# Mutating a nanobody against the toxin RelE

A glutamate projects from a helix of the target, offering a charged hydrogen-bond acceptor right beside a pair of oily phenylalanines. The target is the addiction module toxin RelE from the Terrabacteria group, and the binder is a 122-residue nanobody. Every structure here is predicted, and every verdict on binding is computed from those structures rather than measured.

Target sequence: MPEFQLVPSKRFEDDFRELPKKIQSQVLKALDRIKTDPYHGQKLRGVKIGQYRYRVGDYRIRYDIERLAIYLHVVRHRSEVYRK

Starting nanobody: QVQLVESGGGMVQPGGSLRLSCAASGFSFVLYGMSWVRRAPGKGPEWVSTIESRGGKTYYADSVKGRFTISRDNAKNTLYLQMNSLKPEDTALYYCARIRGLLLGVDGLDHWGQGTQVTVSS

Folding the sequences together gives this model.
């Protein structure tokens, strides 16, 4: 079976580092699921970057799939969408 | 700054064992796959082993399968290579490296340590 690999961006790494440790643990489990089946995430319409979204409690992971690479862009609290 | 510092090398007789360590700092270690690469005298780099981020799947070059074990401790930001049944052809400078691209081989590696010398001689 093809093996997907995660490719974190600098911004994703910065976001991850600032998460509470409990949320960091949940995000790591979500990354395992994304790696196993990246198409299970919600595909968003009308966006060119971060077309997939995966829910982790009140946080959202945005990523793209290119061949066997999964590009992790951000992990943000759902409330930050409204503030931007 | 990304820093990778290898240790645990030394001289050992054929059939012996060594455990290499790689202390990582300056990045979120748990998010990255990691590799061991070695460079024998007069030769180019040879990929040895890869472990995926978070400590998932492991991969080995055929020349070391069954003898070497890669592992990681994400709480200590440390990568390991347990080397058993060492042979003279395992003599090399061993590098810890961070993966940014391809999981296997040397082309996906974006940062390397200084290396630790392993010498296997009778």
């Amino acid at each position: 079976m093809p093996e997907f690999q995660l490719v974190p961006s600098k911004r994703f790494e910065d976001d991850f580092r600032e998460l509470p440790k409990k949320i960091q643990s949940q995000v790591l489990k979500a990354l395992d699921r994304i790696k196993t089946d990246p198409y299970h995430g919600q595909k968003l319409r009308g966006v060119k970057i971060g077309q997939y979204r995966y829910r982790v409690g009140d946080y959202r992971i945005r990523y793209d799939i290119e061949r066997l690479a999964i590009y992790l862009h951000v992990v943000r609290h759902r409330s930050e969408v409204y503030r931007k | 700054q990304v820093q990778l510092v290898e240790s645990g090398g030394g001289m050992v007789q054929p059939g012996g064992s060594l455990r290499l360590s790689c202390a990582a700092s300056g990045f979120s270690f748990v998010l990255y796959g990691m590799s061991w690469v070695r460079r024998a005298p007069g030769k180019g780099p040879e990929w040895v082993s890869t472990i995926e981020s978070r400590g998932g799947k492991t991969y080995y070059a055929d020349s070391v399968k069954g003898r070497f074990t890669i592992s990681r401790d994400n709480a200590k930001n440390t990568l390991y290579l347990q080397m058993n049944s060492l042979k003279p052809e395992d003599t090399a400078l061993y590098y810890c490296a961070r993966i940014r691209g391809l999981l296997l081989g040397v082309d996906g590696l974006d940062h390397w340590g200084q290396g630790t010398q392993v010498t296997v001689s009778s």

Numbering runs sequentially along each chain, without an antibody scheme, and residues are the binder's unless marked as the target's. At the start, S28 and Y32 of CDR1 hydrogen-bond to that glutamate, target E13, while V30 and L31 cover the hydrophobic patch beside it. CDR2 supplies salt bridges, and CDR3 lies along the target strand from Q5 to P8. Each step mutates the parent sequence, meaning the best design so far.

## Step 1

Do L31V and Y32F make this nanobody a weaker binder?

Yes, it is predicted to be weaker, and the parent sequence stays. L31 lies against target F12, E13 and F16, while Y32 meets target P8 and hydrogen-bonds to target E13. The variant cannot be placed reliably. Valine's shorter reach and phenylalanine's missing hydroxyl are both plausible causes.

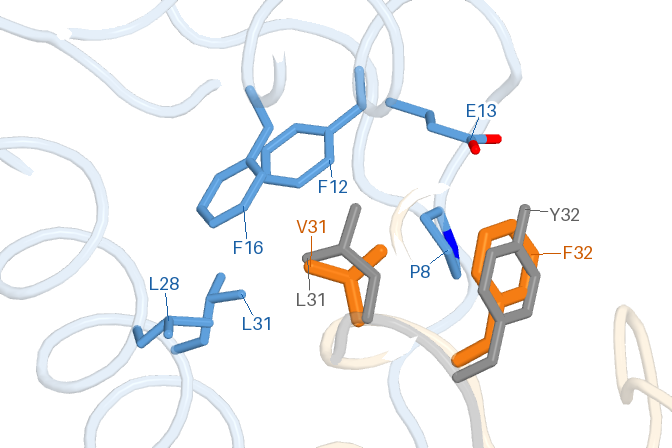
L31V and Y32F, with old side chains in gray, new ones in orange, and target P8, F12, E13 and F16 in blue. Each close-up shows one of several predicted models, with close polar atoms joined by dashes; the text counts only contacts that most of the models share.

## Step 2

Do S28Y, Y32Q and G101N favor or disfavor binding?

They disfavor predicted binding and are dropped. Both side chains that hydrogen-bond to target E13 are replaced, and a glycine grazing target Q5 gains bulk. With no dependable model of this complex, no single mutation can be blamed.

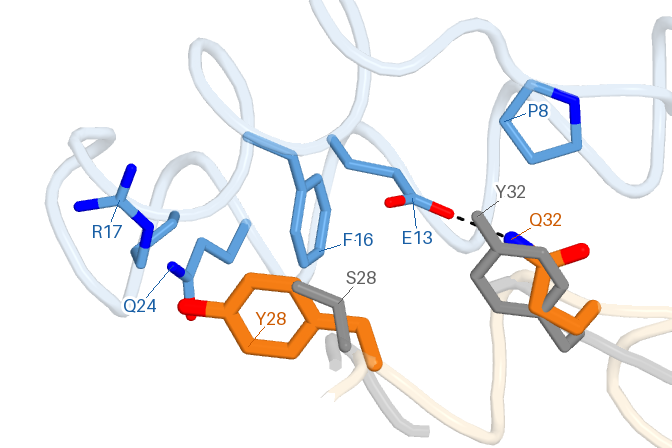
S28Y and Y32Q near target P8, E13, F16 and R17.

## Step 3

Is the S53V variant better, worse or the same as the parent sequence?

About the same in predicted binding, so serine stays. Valine rests against target L6, which serine only brushes, but the added hydrophobic contact brings no evident benefit.

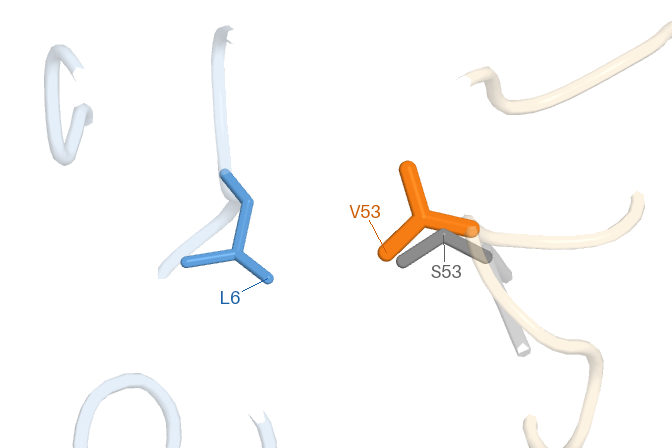
S53V beside target L6.

## Step 4

Is it true, as my colleague thinks, that the L31H variant binds more poorly?

Yes, the prediction agrees, and leucine stays. Its fit against target F12, E13 and F16 gives way to an uncertain binding arrangement. This mutation comes alone, so position 31 itself matters: a flat, polar imidazole probably suits the phenylalanine patch less well than leucine does.

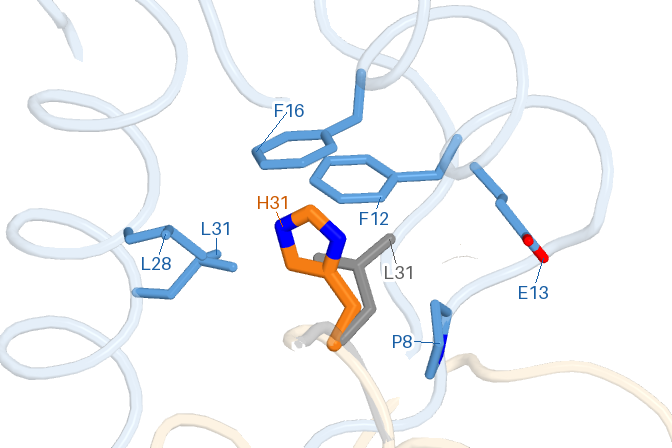
L31H, laid onto the earlier design's pose, near target F12, E13 and F16.

## Step 5

Is Y32W expected to enhance or reduce affinity?

It is expected to enhance it, and it joins the parent sequence. Tryptophan keeps the contact with target P8, and its ring NH can replace the hydroxyl as donor to target E13. Nearby adjustments may contribute: L31 reaches target P8, S53 hydrogen-bonds to target K35, and R100 gains contact with target V7 while losing its bond to the backbone of target P8.

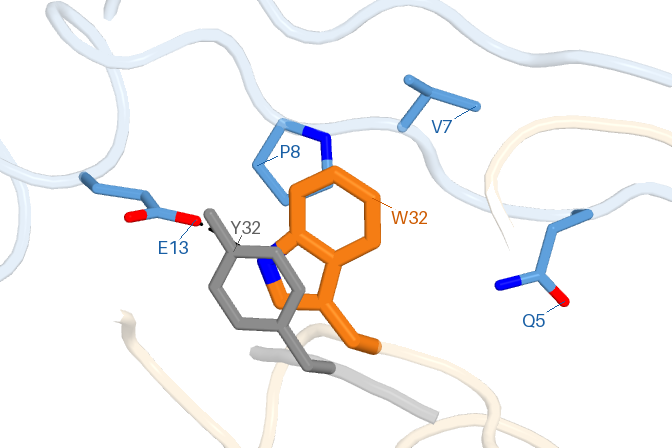
Y32W with target Q5, V7, P8 and E13.

## Step 6

Does E52S weaken binding?

No, predicted binding is essentially unchanged, and E52 stays. The glutamate forms a salt bridge with target K35 but sits near the like-charged target E3. Serine only skims that lysine, and S53 loses its bond to it too. Removing an attraction and a repulsion together may roughly cancel out.

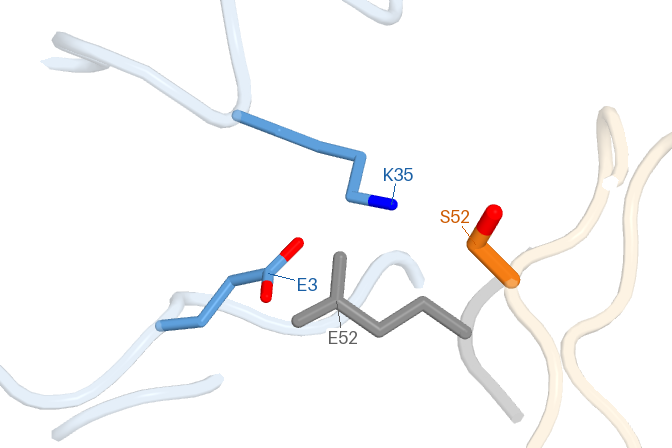
E52S with target E3 and K35.

## Step 7

Does S28T favor or disfavor binding?

It favors predicted binding and is carried forward. In the parent sequence, S28 now merely leans on target E13. Threonine hydrogen-bonds to it through both backbone and side chain, and also reaches target F16, although K57 loses some contact with target E3. A hydroxyl paired with a methyl seems well suited to this boundary between charged and oily surface.

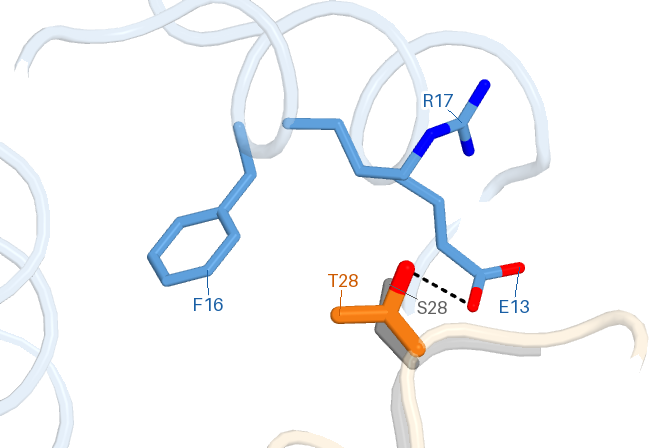
S28T beside target E13, F16 and R17.

## Step 8

Is the variant with S53N, I99F and L102V better, worse or the same?

Better, by prediction, and all three are kept. N53 hydrogen-bonds to target K35, which serine was only brushing. Positions 99 and 102 had no steady partners; now F99 lies against target Q5, and V102 against target L68 and A69, while L103 loses its contact with target Q5. The broader CDR3 footprint may explain the gain, but the credit cannot be divided.

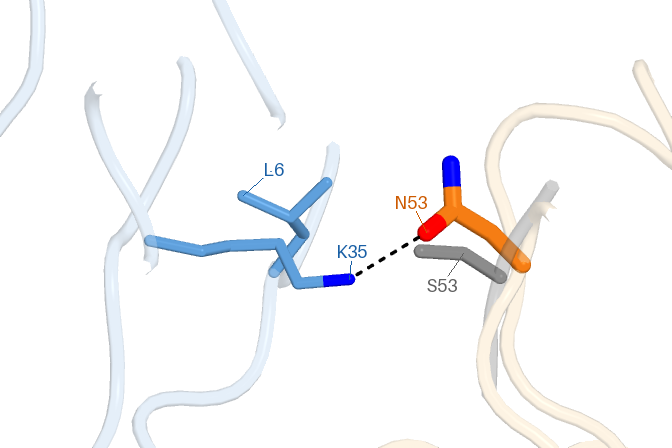
S53N with target L6 and K35.

## Step 9

My colleague thinks the W32Y variant binds more poorly than the parent sequence; is that so?

No, it is predicted to bind more strongly, so tyrosine returns. Both rings contact target P8 and E13 and hydrogen-bond to the latter. R100 regains its bond to the backbone of target P8, while N53 loses its bond to target K35. The reversal of step 5 suggests that the preferred ring depends on the surrounding residues, which have since changed.

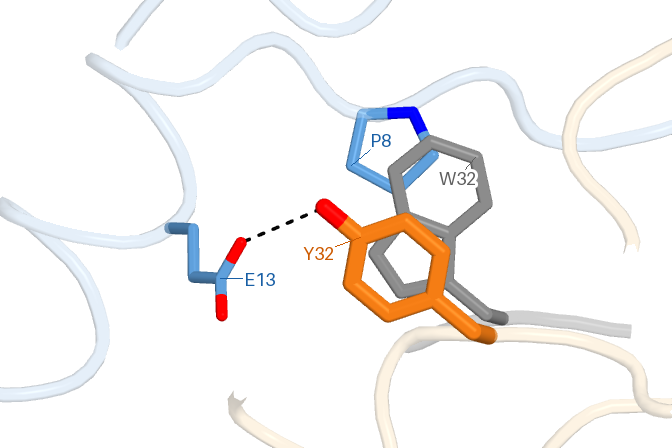
W32Y with target P8 and E13.

## Step 10

Is K57S expected to raise or lower affinity?

It is expected to do neither, and lysine stays. Serine gives up the salt bridge to target E3 and hardly reaches that residue. Such charge pairs can be worth little when water competes for both partners, which may be the case here.

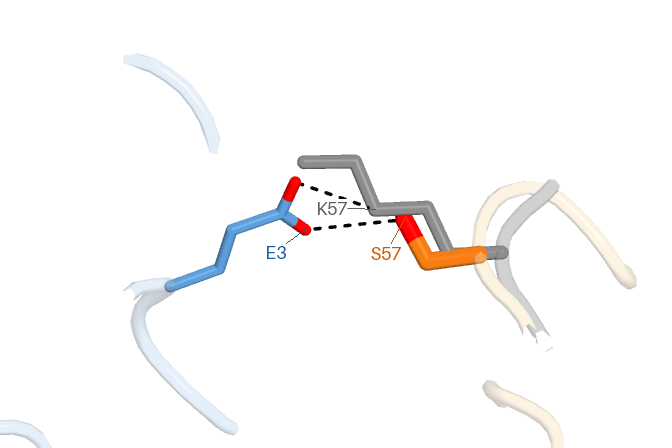
K57S beside target E3.

## Step 11

Do F27V and Y32P make the nanobody a weaker binder?

Yes, far weaker in the prediction, and both are discarded. The variant has no trustworthy placement. F27 only grazes target E13, whereas Y32 bonds to it and covers target P8. Proline lacks that aromatic ring and donor and restricts the backbone, though losing F27 could also unsettle the loop.

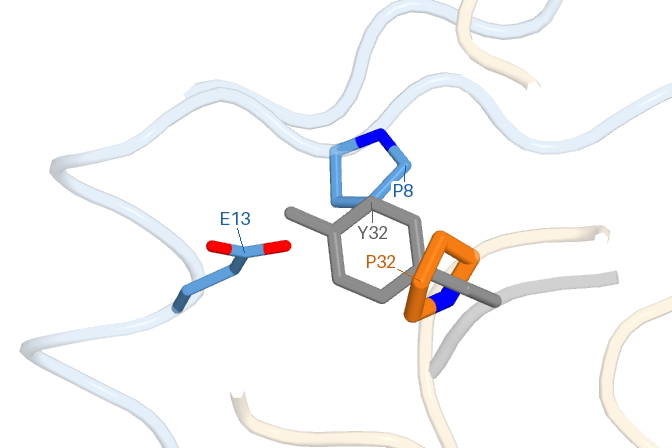
Y32P with target P8 and E13.

## Step 12

Does G101P favor or disfavor binding?

It strongly disfavors predicted binding, so glycine stays. Glycine lightly touches target Q5 and V7. Proline presses against target V7, and V102 loses target A69, while L31 and N53 gain contacts. These shifts do not explain so large a drop; the loop may need glycine's small size or backbone freedom.

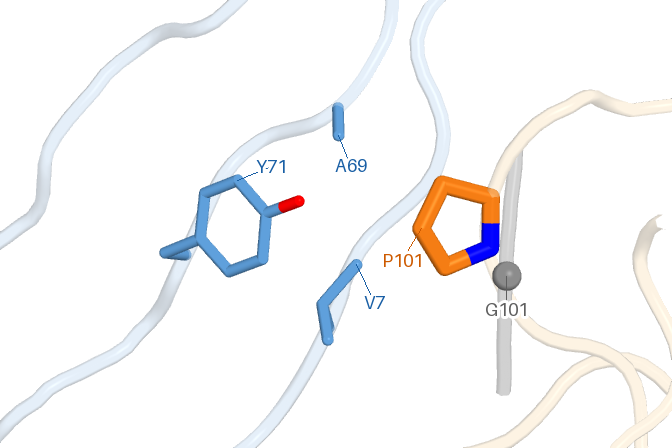
G101P near target V7, A69 and Y71.

## Step 13

With L31I, Y59F and F99A, is binding better, worse or the same?

Worse, as modelled, and none is kept. Isoleucine retains leucine's partners and adds target P8, and F59 meets target E3 as tyrosine did. Alanine loses the contact F99 made with target Q5. That is the most visible loss, but altered branching at 31 or the missing hydroxyl at 59 could also count.

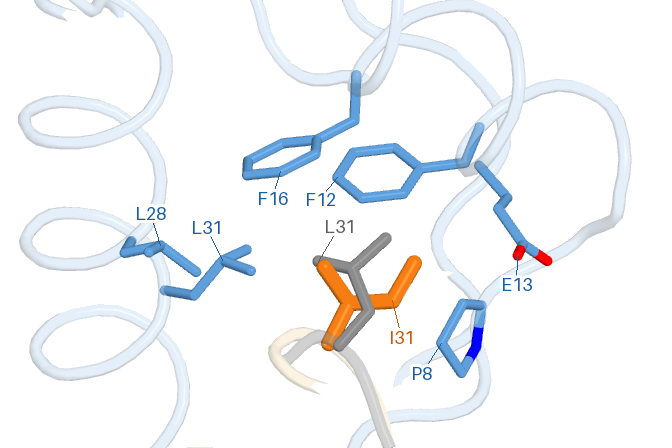
L31I among target P8, F12, E13 and F16.

## Step 14

Is my colleague correct that R100H with V102Y gives poorer binding?

No, predicted binding is stronger, and this becomes the parent sequence. Histidine preserves arginine's contacts with target V7 and P8, including the backbone hydrogen bond. Tyrosine keeps valine's contacts with target L68 and A69, extends to target Q5 and R67, and hydrogen-bonds to the latter. Its longer reach is a likely contributor, though neither mutation is tested alone.

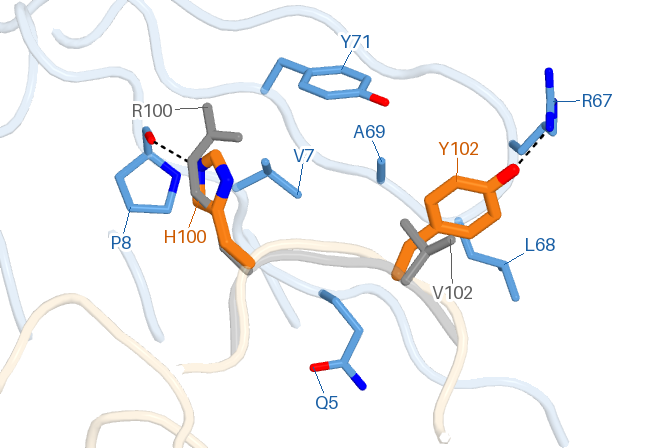
V102Y and R100H with target Q5, V7, P8, R67, L68 and A69.

## Step 15

Are Y32Q and F99R expected to enhance or reduce affinity?

They are expected to reduce it greatly, and both are dropped. Glutamine still hydrogen-bonds to target E13 but no longer lies snugly against it, and arginine scarcely meets target Q5. H100 also loses its hold on target P8, and Y102 on target L68. Keeping a donor at 32 is apparently not enough when both aromatic rings go.

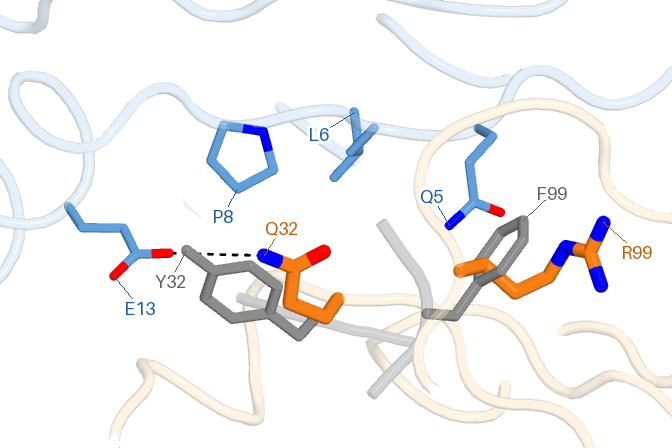
Y32Q and F99R with target Q5, L6, P8 and E13.

## Step 16

Does N53M weaken binding?

Yes, computed binding is weaker, and asparagine stays. Methionine settles against target L6, which asparagine only skims, so the contacts do not explain the loss. Valine reached the same leucine in step 3 without benefit, suggesting that hydrophobic contact here earns little.

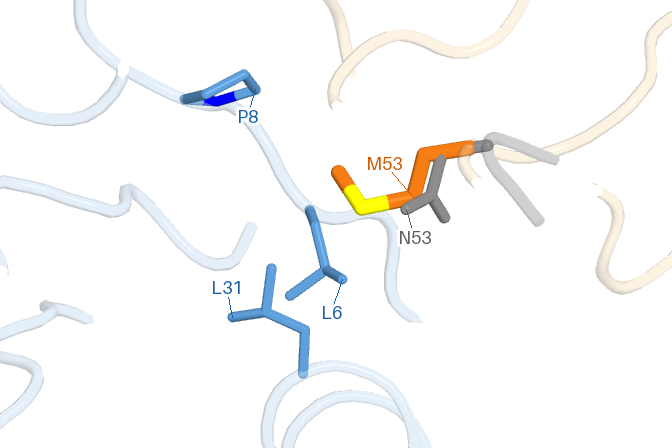
N53M near target L6, P8 and L31.

## Step 17

Does G101R favor or disfavor binding?

It heavily disfavors predicted binding and is rejected. Glycine sits lightly along target Q5, L6 and V7. Arginine only brushes target V7 and Y71, and neighboring H100 loses its contacts with target V7 and P8, hydrogen bond included. As with proline, replacing glycine probably disturbs how CDR3 follows the strand.

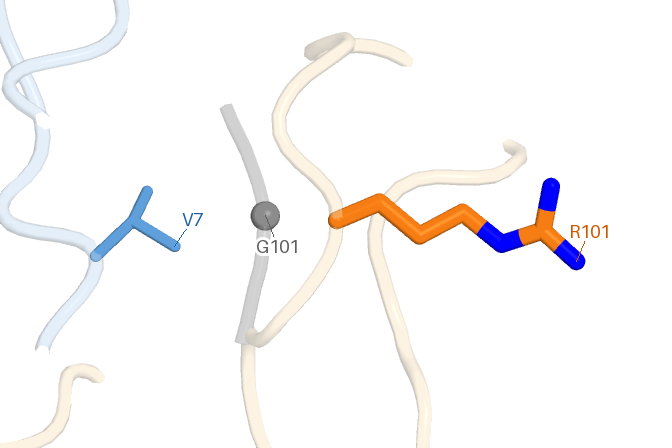
G101R beside target V7.

## Step 18

Is the variant with Y32F, F99R and H100F better, worse or the same?

Worse in predicted binding, so the parent sequence stands. F32 keeps the ring contacts but cannot hydrogen-bond to target E13. F100 retains target V7 but loses target P8 and its backbone bond, and R99 makes only glancing contact with target Q5. Any of these losses could contribute.

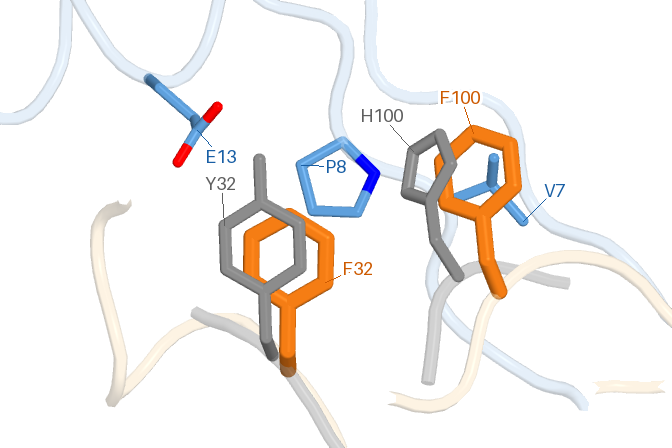
Y32F and H100F with target V7, P8 and E13.

## Which design comes out best?

The design from step 14, carrying S28T, S53N, I99F, R100H and L102Y relative to the start. Its predicted binding is far better than the starting nanobody's, and its interface is modelled with confidence.

Final sequence: QVQLVESGGGMVQPGGSLRLSCAASGFTFVLYGMSWVRRAPGKGPEWVSTIENRGGKTYYADSVKGRFTISRDNAKNTLYLQMNSLKPEDTALYYCARFHGYLLGVDGLDHWGQGTQVTVSS

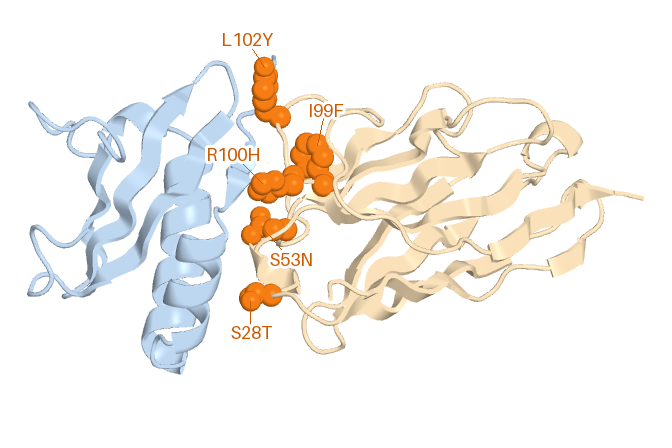
The whole final complex, with the target in pale blue, the binder in pale orange, and side chains that differ from the start as orange spheres.

## What does this target want from a binder?

Around target E13 and its neighboring phenylalanines, the predictions favor hydrogen-bond donors combined with hydrophobic surface: threonine at 28, leucine at 31, and an aromatic donor at 32, with tyrosine preferred over tryptophan in the later background.

Along the target strand from Q5 to P8, they favor glycine at 101, flanked by phenylalanine at 99, a donor such as histidine at 100, and tyrosine at 102 reaching target R67 to A69. The evidence for those three flanking residues comes from combined mutations.

CDR2 appears more tolerant, since the salt bridge at either 52 or 57 can go with little predicted effect; the one between R54 and target D32 is untested. The predictions argue against histidine at 31, methionine at 53 and combinations that strip the ring or donor from 32, and strongly against proline or arginine at 101.